Client: The target is the chemotaxis protein CheW from Myxococcia.

Target sequence: MSAFRQLCSFRVGDHLFGLDIERVQEILLPPPLTRVPGAPPEVAGLLNLRGQIVPAIDLRRRLDLPDGTAPADAPHVVLRGDDGAVSLRVDAIGDIIPFEQSDLAPLPDNLRGPLRSLLLGVHALPDRLLLVLSADAVVDGLAPTSSASASPSFPVISQESR

Starting minibinder: GFKYFGPSPNVILLELESKEEAKEYVRRLEEYKDEFPGVQMRILSVNGRTYLIIVINDPSKAERARELLDEIEEELKEERQ

The predicted pose of the binder on its target:
Amino acid sequence: MSAFRQLCSFRVGDHLFGLDIERVQEILLPPPLTRVPGAPPEVAGLLNLRGQIVPAIDLRRRLDLPDGTAPADAPHVVLRGDDGAVSLRVDAIGDIIPFEQSDLAPLPDNLRGPLRSLLLGVHALPDRLLLVLSADAVVDGLAPTSSASASPSFPVISQESR
Amino acid sequence: GFKYFGPSPNVILLELESKEEAKEYVRRLEEYKDEFPGVQMRILSVNGRTYLIIVINDPSKAERARELLDEIEEELKEERQ
């Protein structure tokens, strides 16, 4: 495991999360979303990022957190992926937080559900607990990044023998 | 199989058994790339379920795309028997 030294932090519900900032491509103000009819609730929609279709994940629902209303101006954290970017809709963007691997503490025994499988651990801050997400686990199962041109007829699925 | 919902005919969602099956659909659709200029496909796994999202740039081609996906589904069923 490579050590990461900075976390991009953000809030969903009552929780402060962070993930490796090197996995963050960019932050978006609320982008227009296209609905994906029939998609599970975790899929907030699709966004068009400079010509590429990026799936948007509603992180509250991906984490199975209590129901709540995402703000109308909810920002997105766009993550790099081998198969193209994936966007996380969150409630608010927080600070960049310095972090060392030795700061990562085990999950509390009282965490339940998808939170346990999606977290690498926790990090104690002076006034709250930061939950450290695995970017890979959150976006689970992305196929390898296509190396196709910016506007292909079909994206090329790379890295798998085809 | 396939799930087509609502009034977004140029966005097609397939719920599939595995990432490998989704990759196979993508591979077969690549053979028809000239029919669907600008089409984009994304494989997404959420809570242990696999989805293939297909965005047809030209909505008038959505019916042809659905017909092709039905053909691919039949081919894959025959190969599994």

Consultant: All structures and binding outcomes here are computed predictions, not laboratory measurements.

Client: The first mutant of the binder is Leu13→His/Arg42→Met/Leu44→Tyr. What happens?

Consultant: Leu13 rests on target Val36, Gly38 and Ala39, and Leu44 on target Ile57. Arg42 hydrogen-bonds to the target backbone at Ile53, Asp83, Gly84 and Ala85. The mutant is predicted to impair binding severely, and no reliable pose emerges. Methionine cannot supply arginine's hydrogen bonds, though any of the three swaps could contribute.

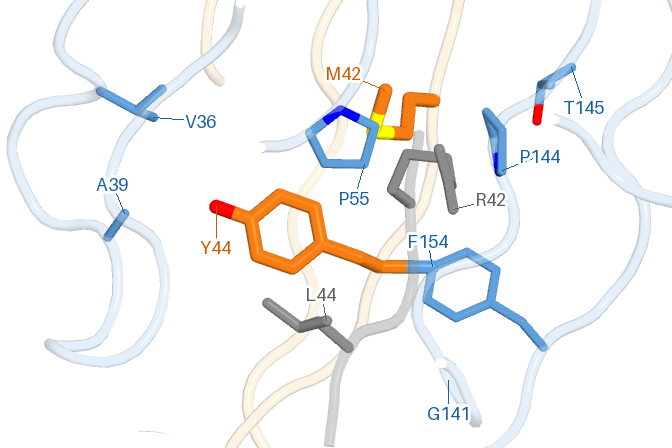
Arg42→Met/Leu44→Tyr, with old side chains gray, new ones orange and target residues, including Val36, Ala39 and Pro55, blue. In every panel, a dashed line is a polar contact in that particular model; only those that persist from model to model count as bonds in the text.

Client: What about Gly6→Ser/Arg42→Met?

Consultant: Gly6 grazes target Pro37, while Arg42, besides its hydrogen bonds, lies against target Pro55 and Gly84. The modelled interface deteriorates, and the binder's placement is uncertain. Arginine's loss is common to both mutants, which points to it without isolating it.

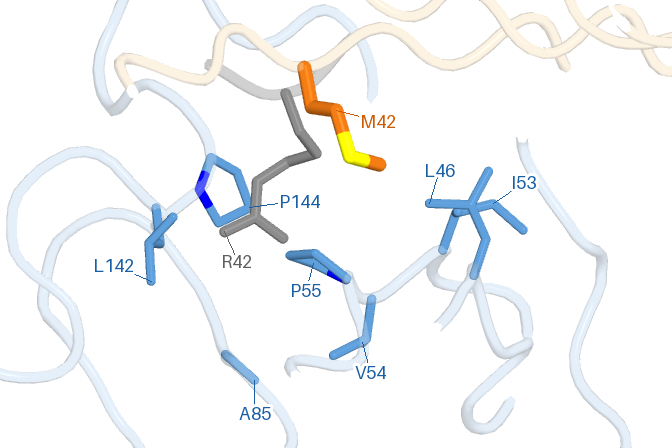
Arg42→Met near target Ile53, Pro55 and Ala85.

Client: And Ser45→Asn/Val46→Lys?

Consultant: On the binder's third strand, Ser45 shares a backbone hydrogen bond with target Asp140, and Val46 leans on target Glu42. These swaps are predicted to impair binding greatly. There is no dependable pose to interpret, although lysine might be repelled by nearby target Arg62.

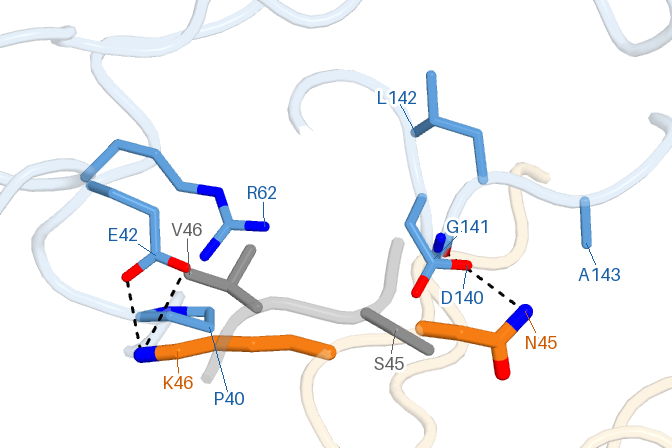
Ser45→Asn/Val46→Lys beside target Glu42, Arg62 and Asp140.

Client: How does Glu30→Val/Ile53→Ala fare?

Consultant: Glu30, in the first helix, just reaches target Ile157. Binder Ile53, on the fourth strand, sits against target Leu46. The modelled interface deteriorates sharply, leaving no clear docking position. Alanine probably gives up a hydrophobic contact, but the helix swap may matter too.

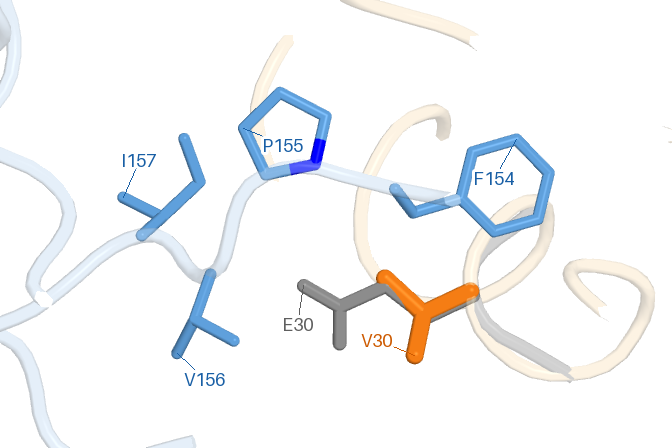
Glu30→Val, overlaid on the earlier pose, near target Phe154 and Ile157.

Client: What does Val11→Ile/Val46→Leu do?

Consultant: Val11, on the second strand, contacts target Val36, and Val46 contacts target Glu42. The modelled interface improves greatly, making this the best design so far. The pose shifts, and binder Leu46 meets target Ile57 and Arg62, while Ile11 only brushes target Thr34, Arg35, Val36 and Leu46. Binder Ser45 loses its backbone hydrogen bond. Leucine's longer reach toward nonpolar surface plausibly helps, though the swaps are not separated.

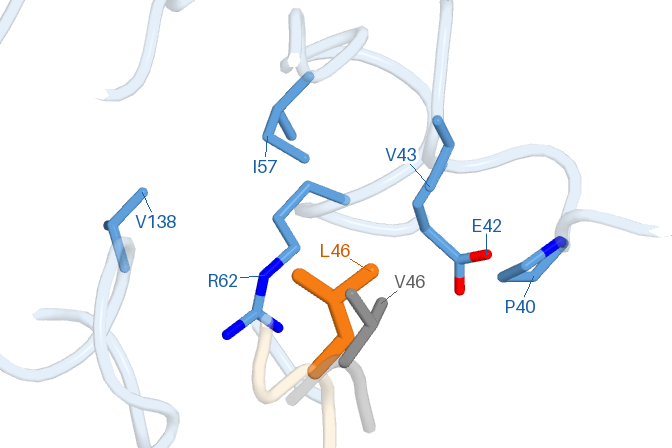
Val46→Leu among target Glu42, Ile57 and Arg62.

Client: Keeping both, what if we add Pro7→Ile/Thr50→Val?

Consultant: Neither original residue has a lasting contact with the target. This pair is predicted to impair binding. The pose moves, but neither replacement engages the target, so the contacts leave the result unexplained.

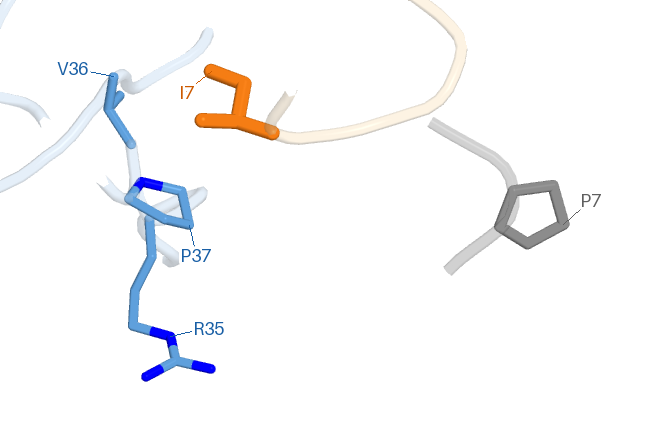
Pro7→Ile near target Arg35, Val36 and Pro37, with the old binder overlaid on the new pose.

Client: What about Arg42→Phe/Ser45→Glu?

Consultant: Arg42 still bonds to the target backbone, and Ser45 lies against target Asp140. The modelled interface deteriorates badly, with no trustworthy pose. Phenylalanine's side chain cannot donate hydrogen bonds, and glutamate would bring a negative charge beside an aspartate, so either could be responsible.

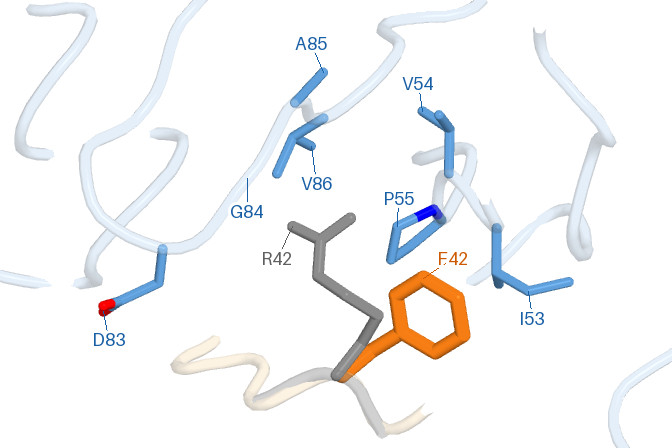
Arg42→Phe, overlaid on the earlier pose, beside target Pro55, Asp83 and Gly84.

Client: And Arg42→Leu/Ser45→Gly at the same positions?

Consultant: The starting contacts are the same, and this mutant is predicted to impair binding. In a shifted pose, Leu42 still touches target Pro55 but makes none of arginine's hydrogen bonds, and Gly45 hardly reaches target Asp140. Binder Lys19 also loses a salt bridge to target Asp83, and binder Leu46 leaves target Ile57. Packing alone seems insufficient at binder position 42.

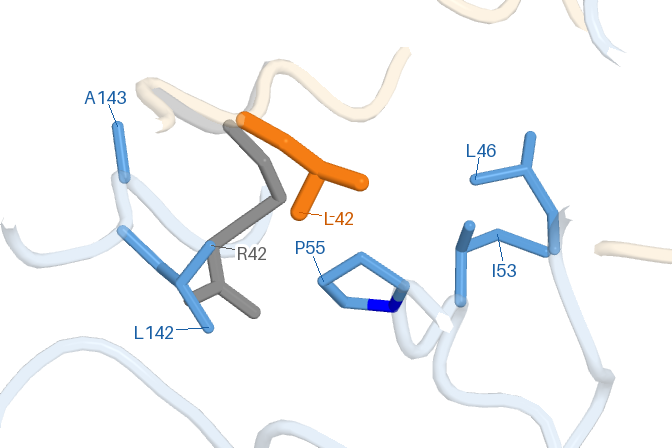
Arg42→Leu near target Ile53 and Pro55, with the old binder overlaid on the new pose.

Client: What comes of Leu44→Lys/Leu46→Gly?

Consultant: Both binder leucines press against target Ile57, and the second also meets target Arg62. The modelled interface deteriorates steeply, and the binder cannot be placed reliably. Charging one side chain and deleting the other probably dismantles a shared hydrophobic patch.

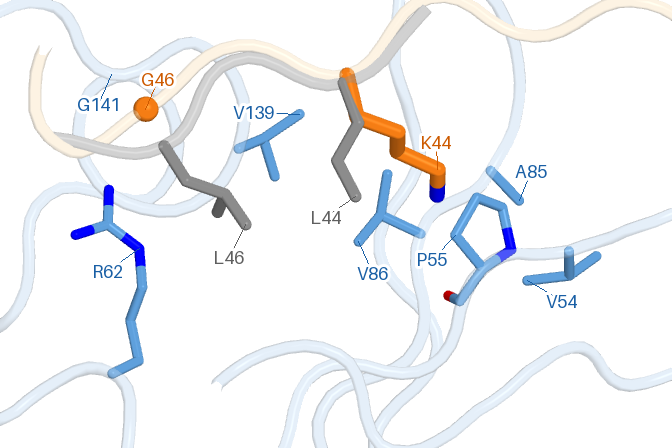
Leu44→Lys/Leu46→Gly, overlaid on the earlier pose, near target Pro55, Arg62 and Val139.

Client: How about Phe5→Leu/Pro7→Ile/Lys23→Arg?

Consultant: None of these holds a steady target contact in the best design so far. Together the swaps are predicted to improve binding, and all three carry forward. The pose adjusts, and Arg23 forms a salt bridge with target Asp83. Leu5 skims target Pro37 and Gly38, and Ile7 skims the same proline. Binder Ser45 regains its backbone bond, and binder Leu46 adds target Val139. The salt bridge is a plausible cause, but no swap can be credited alone.

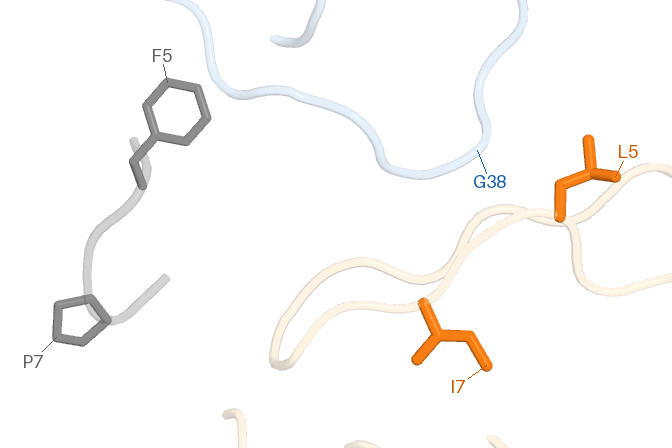
Phe5→Leu/Pro7→Ile near target Gly38, with the old binder overlaid on the new pose.

Client: From there, what does Lys19→Asn/Gln40→Phe/Asn47→Lys do?

Consultant: Lys19 pairs with target Asp83 and bonds to the backbone of target Gly141. Gln40 bonds to the target backbone at Gly51 and Ile53, and Asn47 grazes target Arg62. The mutant is predicted to impair binding severely. The binder docks differently, with Asn19 disengaged, Phe40 against target Ile53, and Lys47 forming salt bridges to target Glu42 and Asp64. These apparently cannot make up for the lost polar contacts.

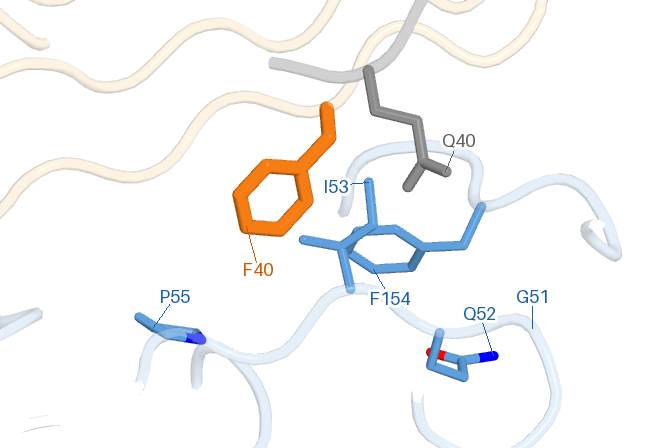
Gln40→Phe beside target Gly51, Gln52 and Ile53.

Client: And Leu13→His/Gln40→Val?

Consultant: Leu13 covers target Val36, Gly38 and Ala39, while Gln40 makes the bonds just described. Here the modelled interface deteriorates greatly. His13 still meets target Val36 and Ala39 and bonds to the backbone of target Pro37. Val40 touches target Ile53 without hydrogen bonding, and binder Val55 loses its contact with that isoleucine. Losing glutamine's bonds is a likely cost, though polar histidine may also suit this nonpolar loop poorly.

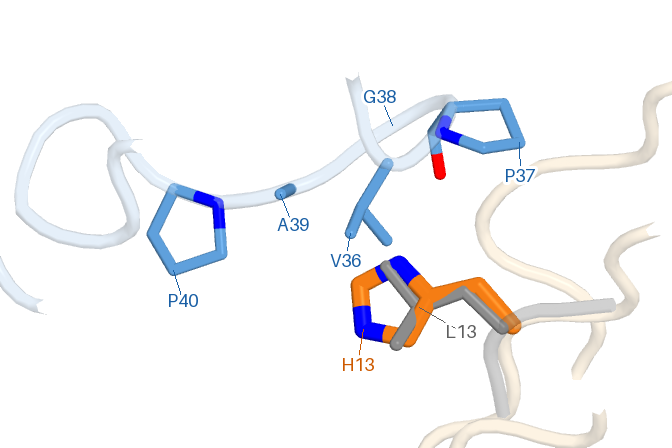
Leu13→His against the target loop from Val36 to Pro40.

Client: What about Arg23→Asn/Gln40→Glu/Tyr51→Arg?

Consultant: Arg23 pairs with target Asp83, Gln40 bonds to target Gly51 and Ile53, and Tyr51 rests on target Pro40. The combination is predicted to impair binding heavily, and no convincing pose results. Each swap could hurt: asparagine lacks the positive charge, glutamate lacks glutamine's hydrogen-bond donor, and arginine lacks a ring to lay against proline.

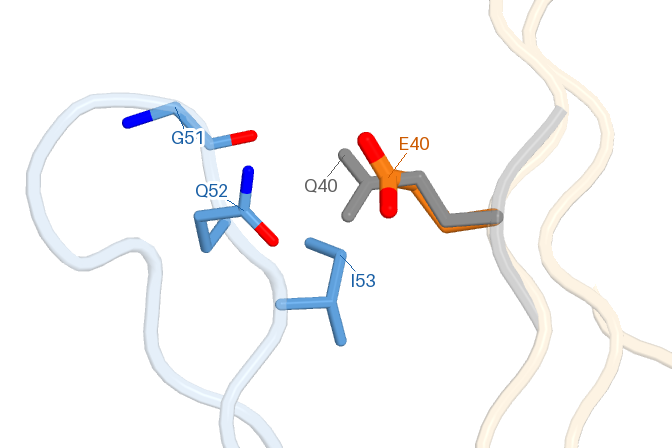
Gln40→Glu, overlaid on the earlier pose, beside target Gly51, Gln52 and Ile53.

Client: How does Pro9→Glu/Lys77→Arg compare?

Consultant: Pro9, in a loop, and Lys77, in the second helix, have no regular target contact. Predicted binding is essentially unchanged, so the swaps are not kept. Their replacements also stay clear of the target, which probably explains it. Elsewhere, binder Ile11 gains target Pro37 and binder Ser45 loses its backbone bond.

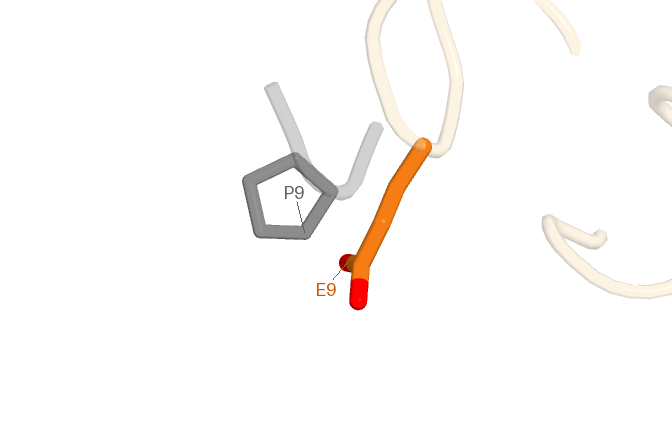
Pro9→Glu, with no target residue close enough to draw.

Client: And Ile56→Ala/Ala62→Met?

Consultant: These binder residues, in a loop and the second helix, also sit outside the interface. The modelled interface holds about level, and the best design so far stays. Neither new side chain engages the target. Binder Ile11 gains packing on target Pro37 and Leu46, perhaps offsetting contacts lost at target Val139 and Asp140.

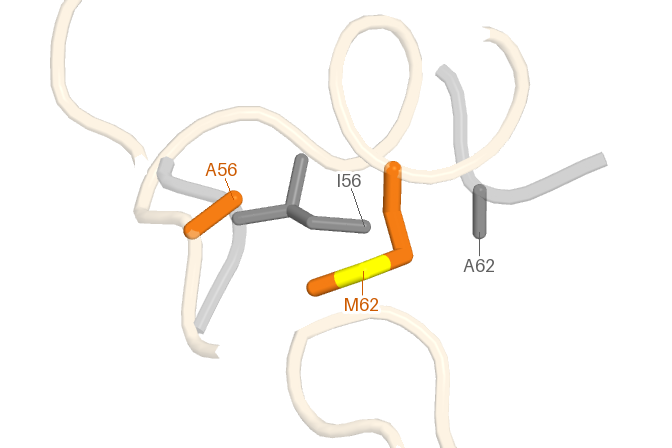
Ile56→Ala/Ala62→Met, with no target residue within drawing range.

Client: What happens with Gly6→Phe/Ile7→Leu?

Consultant: Both first-strand residues lightly touch target Pro37, and Gly6 also brushes target Gly38. The modelled interface deteriorates sharply. Phe6 settles on that proline, Leu7 loses steady contact, and binder Ser45 parts from target Asp140. A bulky ring may crowd the target loop, but the contacts do not explain so large an effect.

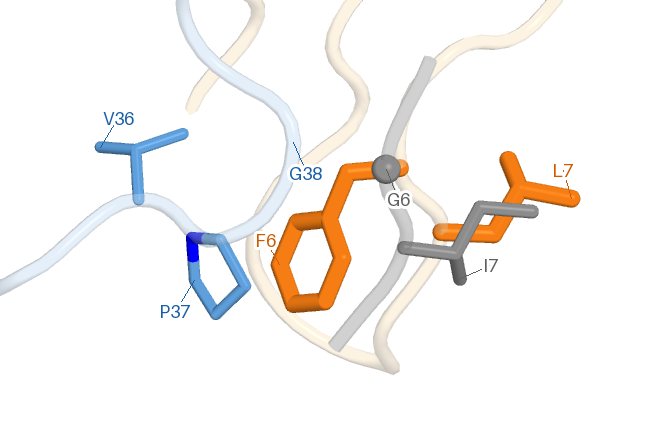
Gly6→Phe/Ile7→Leu beside target Val36, Pro37 and Gly38.

Client: Which design comes out best overall?

Consultant: The one carrying Phe5→Leu/Pro7→Ile/Val11→Ile/Lys23→Arg/Val46→Leu. These swaps are predicted to improve binding greatly over the start, and the interface is modelled with confidence.

Its sequence: GFKYLGISPNIILLELESKEEAREYVRRLEEYKDEFPGVQMRILSLNGRTYLIIVINDPSKAERARELLDEIEEELKEERQ

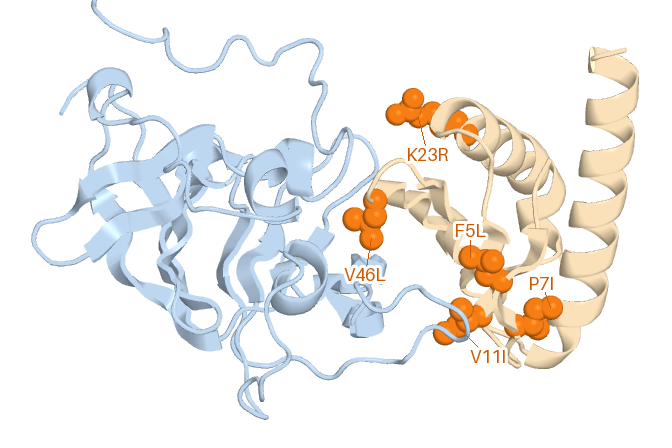
The whole final complex, with the target pale blue, the binder pale orange and side chains that differ from the start as orange spheres.

Client: So what does this target want from a binder?

Consultant: The predictions favor hydrogen-bond donors facing exposed target backbone: binder Gln40 for target Gly51 and Ile53, and binder Arg42 for target Ile53 and Asp83 through Ala85. They also favor positive side chains at binder positions 19 and 23, beside target Asp83.

Around these, they favor hydrophobic packing. Binder Leu44 and Leu46 cover target Ile57, with the latter reaching target Arg62 and Val139. Binder Leu13 and Tyr51 lie along the target loop from Val36 to Pro40. Binder Ile53 meets target Leu46, and binder Val55 meets target Ile53. The backbone bond from binder Ser45 appears dispensable, although every mutant replacing that serine fares worse.

Since the swaps always come in groups, individual roles remain inferences. With that caution, the predictions argue against removing the donors at binder positions 40 and 42, making its hydrophobic contact residues small, polar or charged, putting an acid beside target Asp140, or adding bulk at binder Gly6.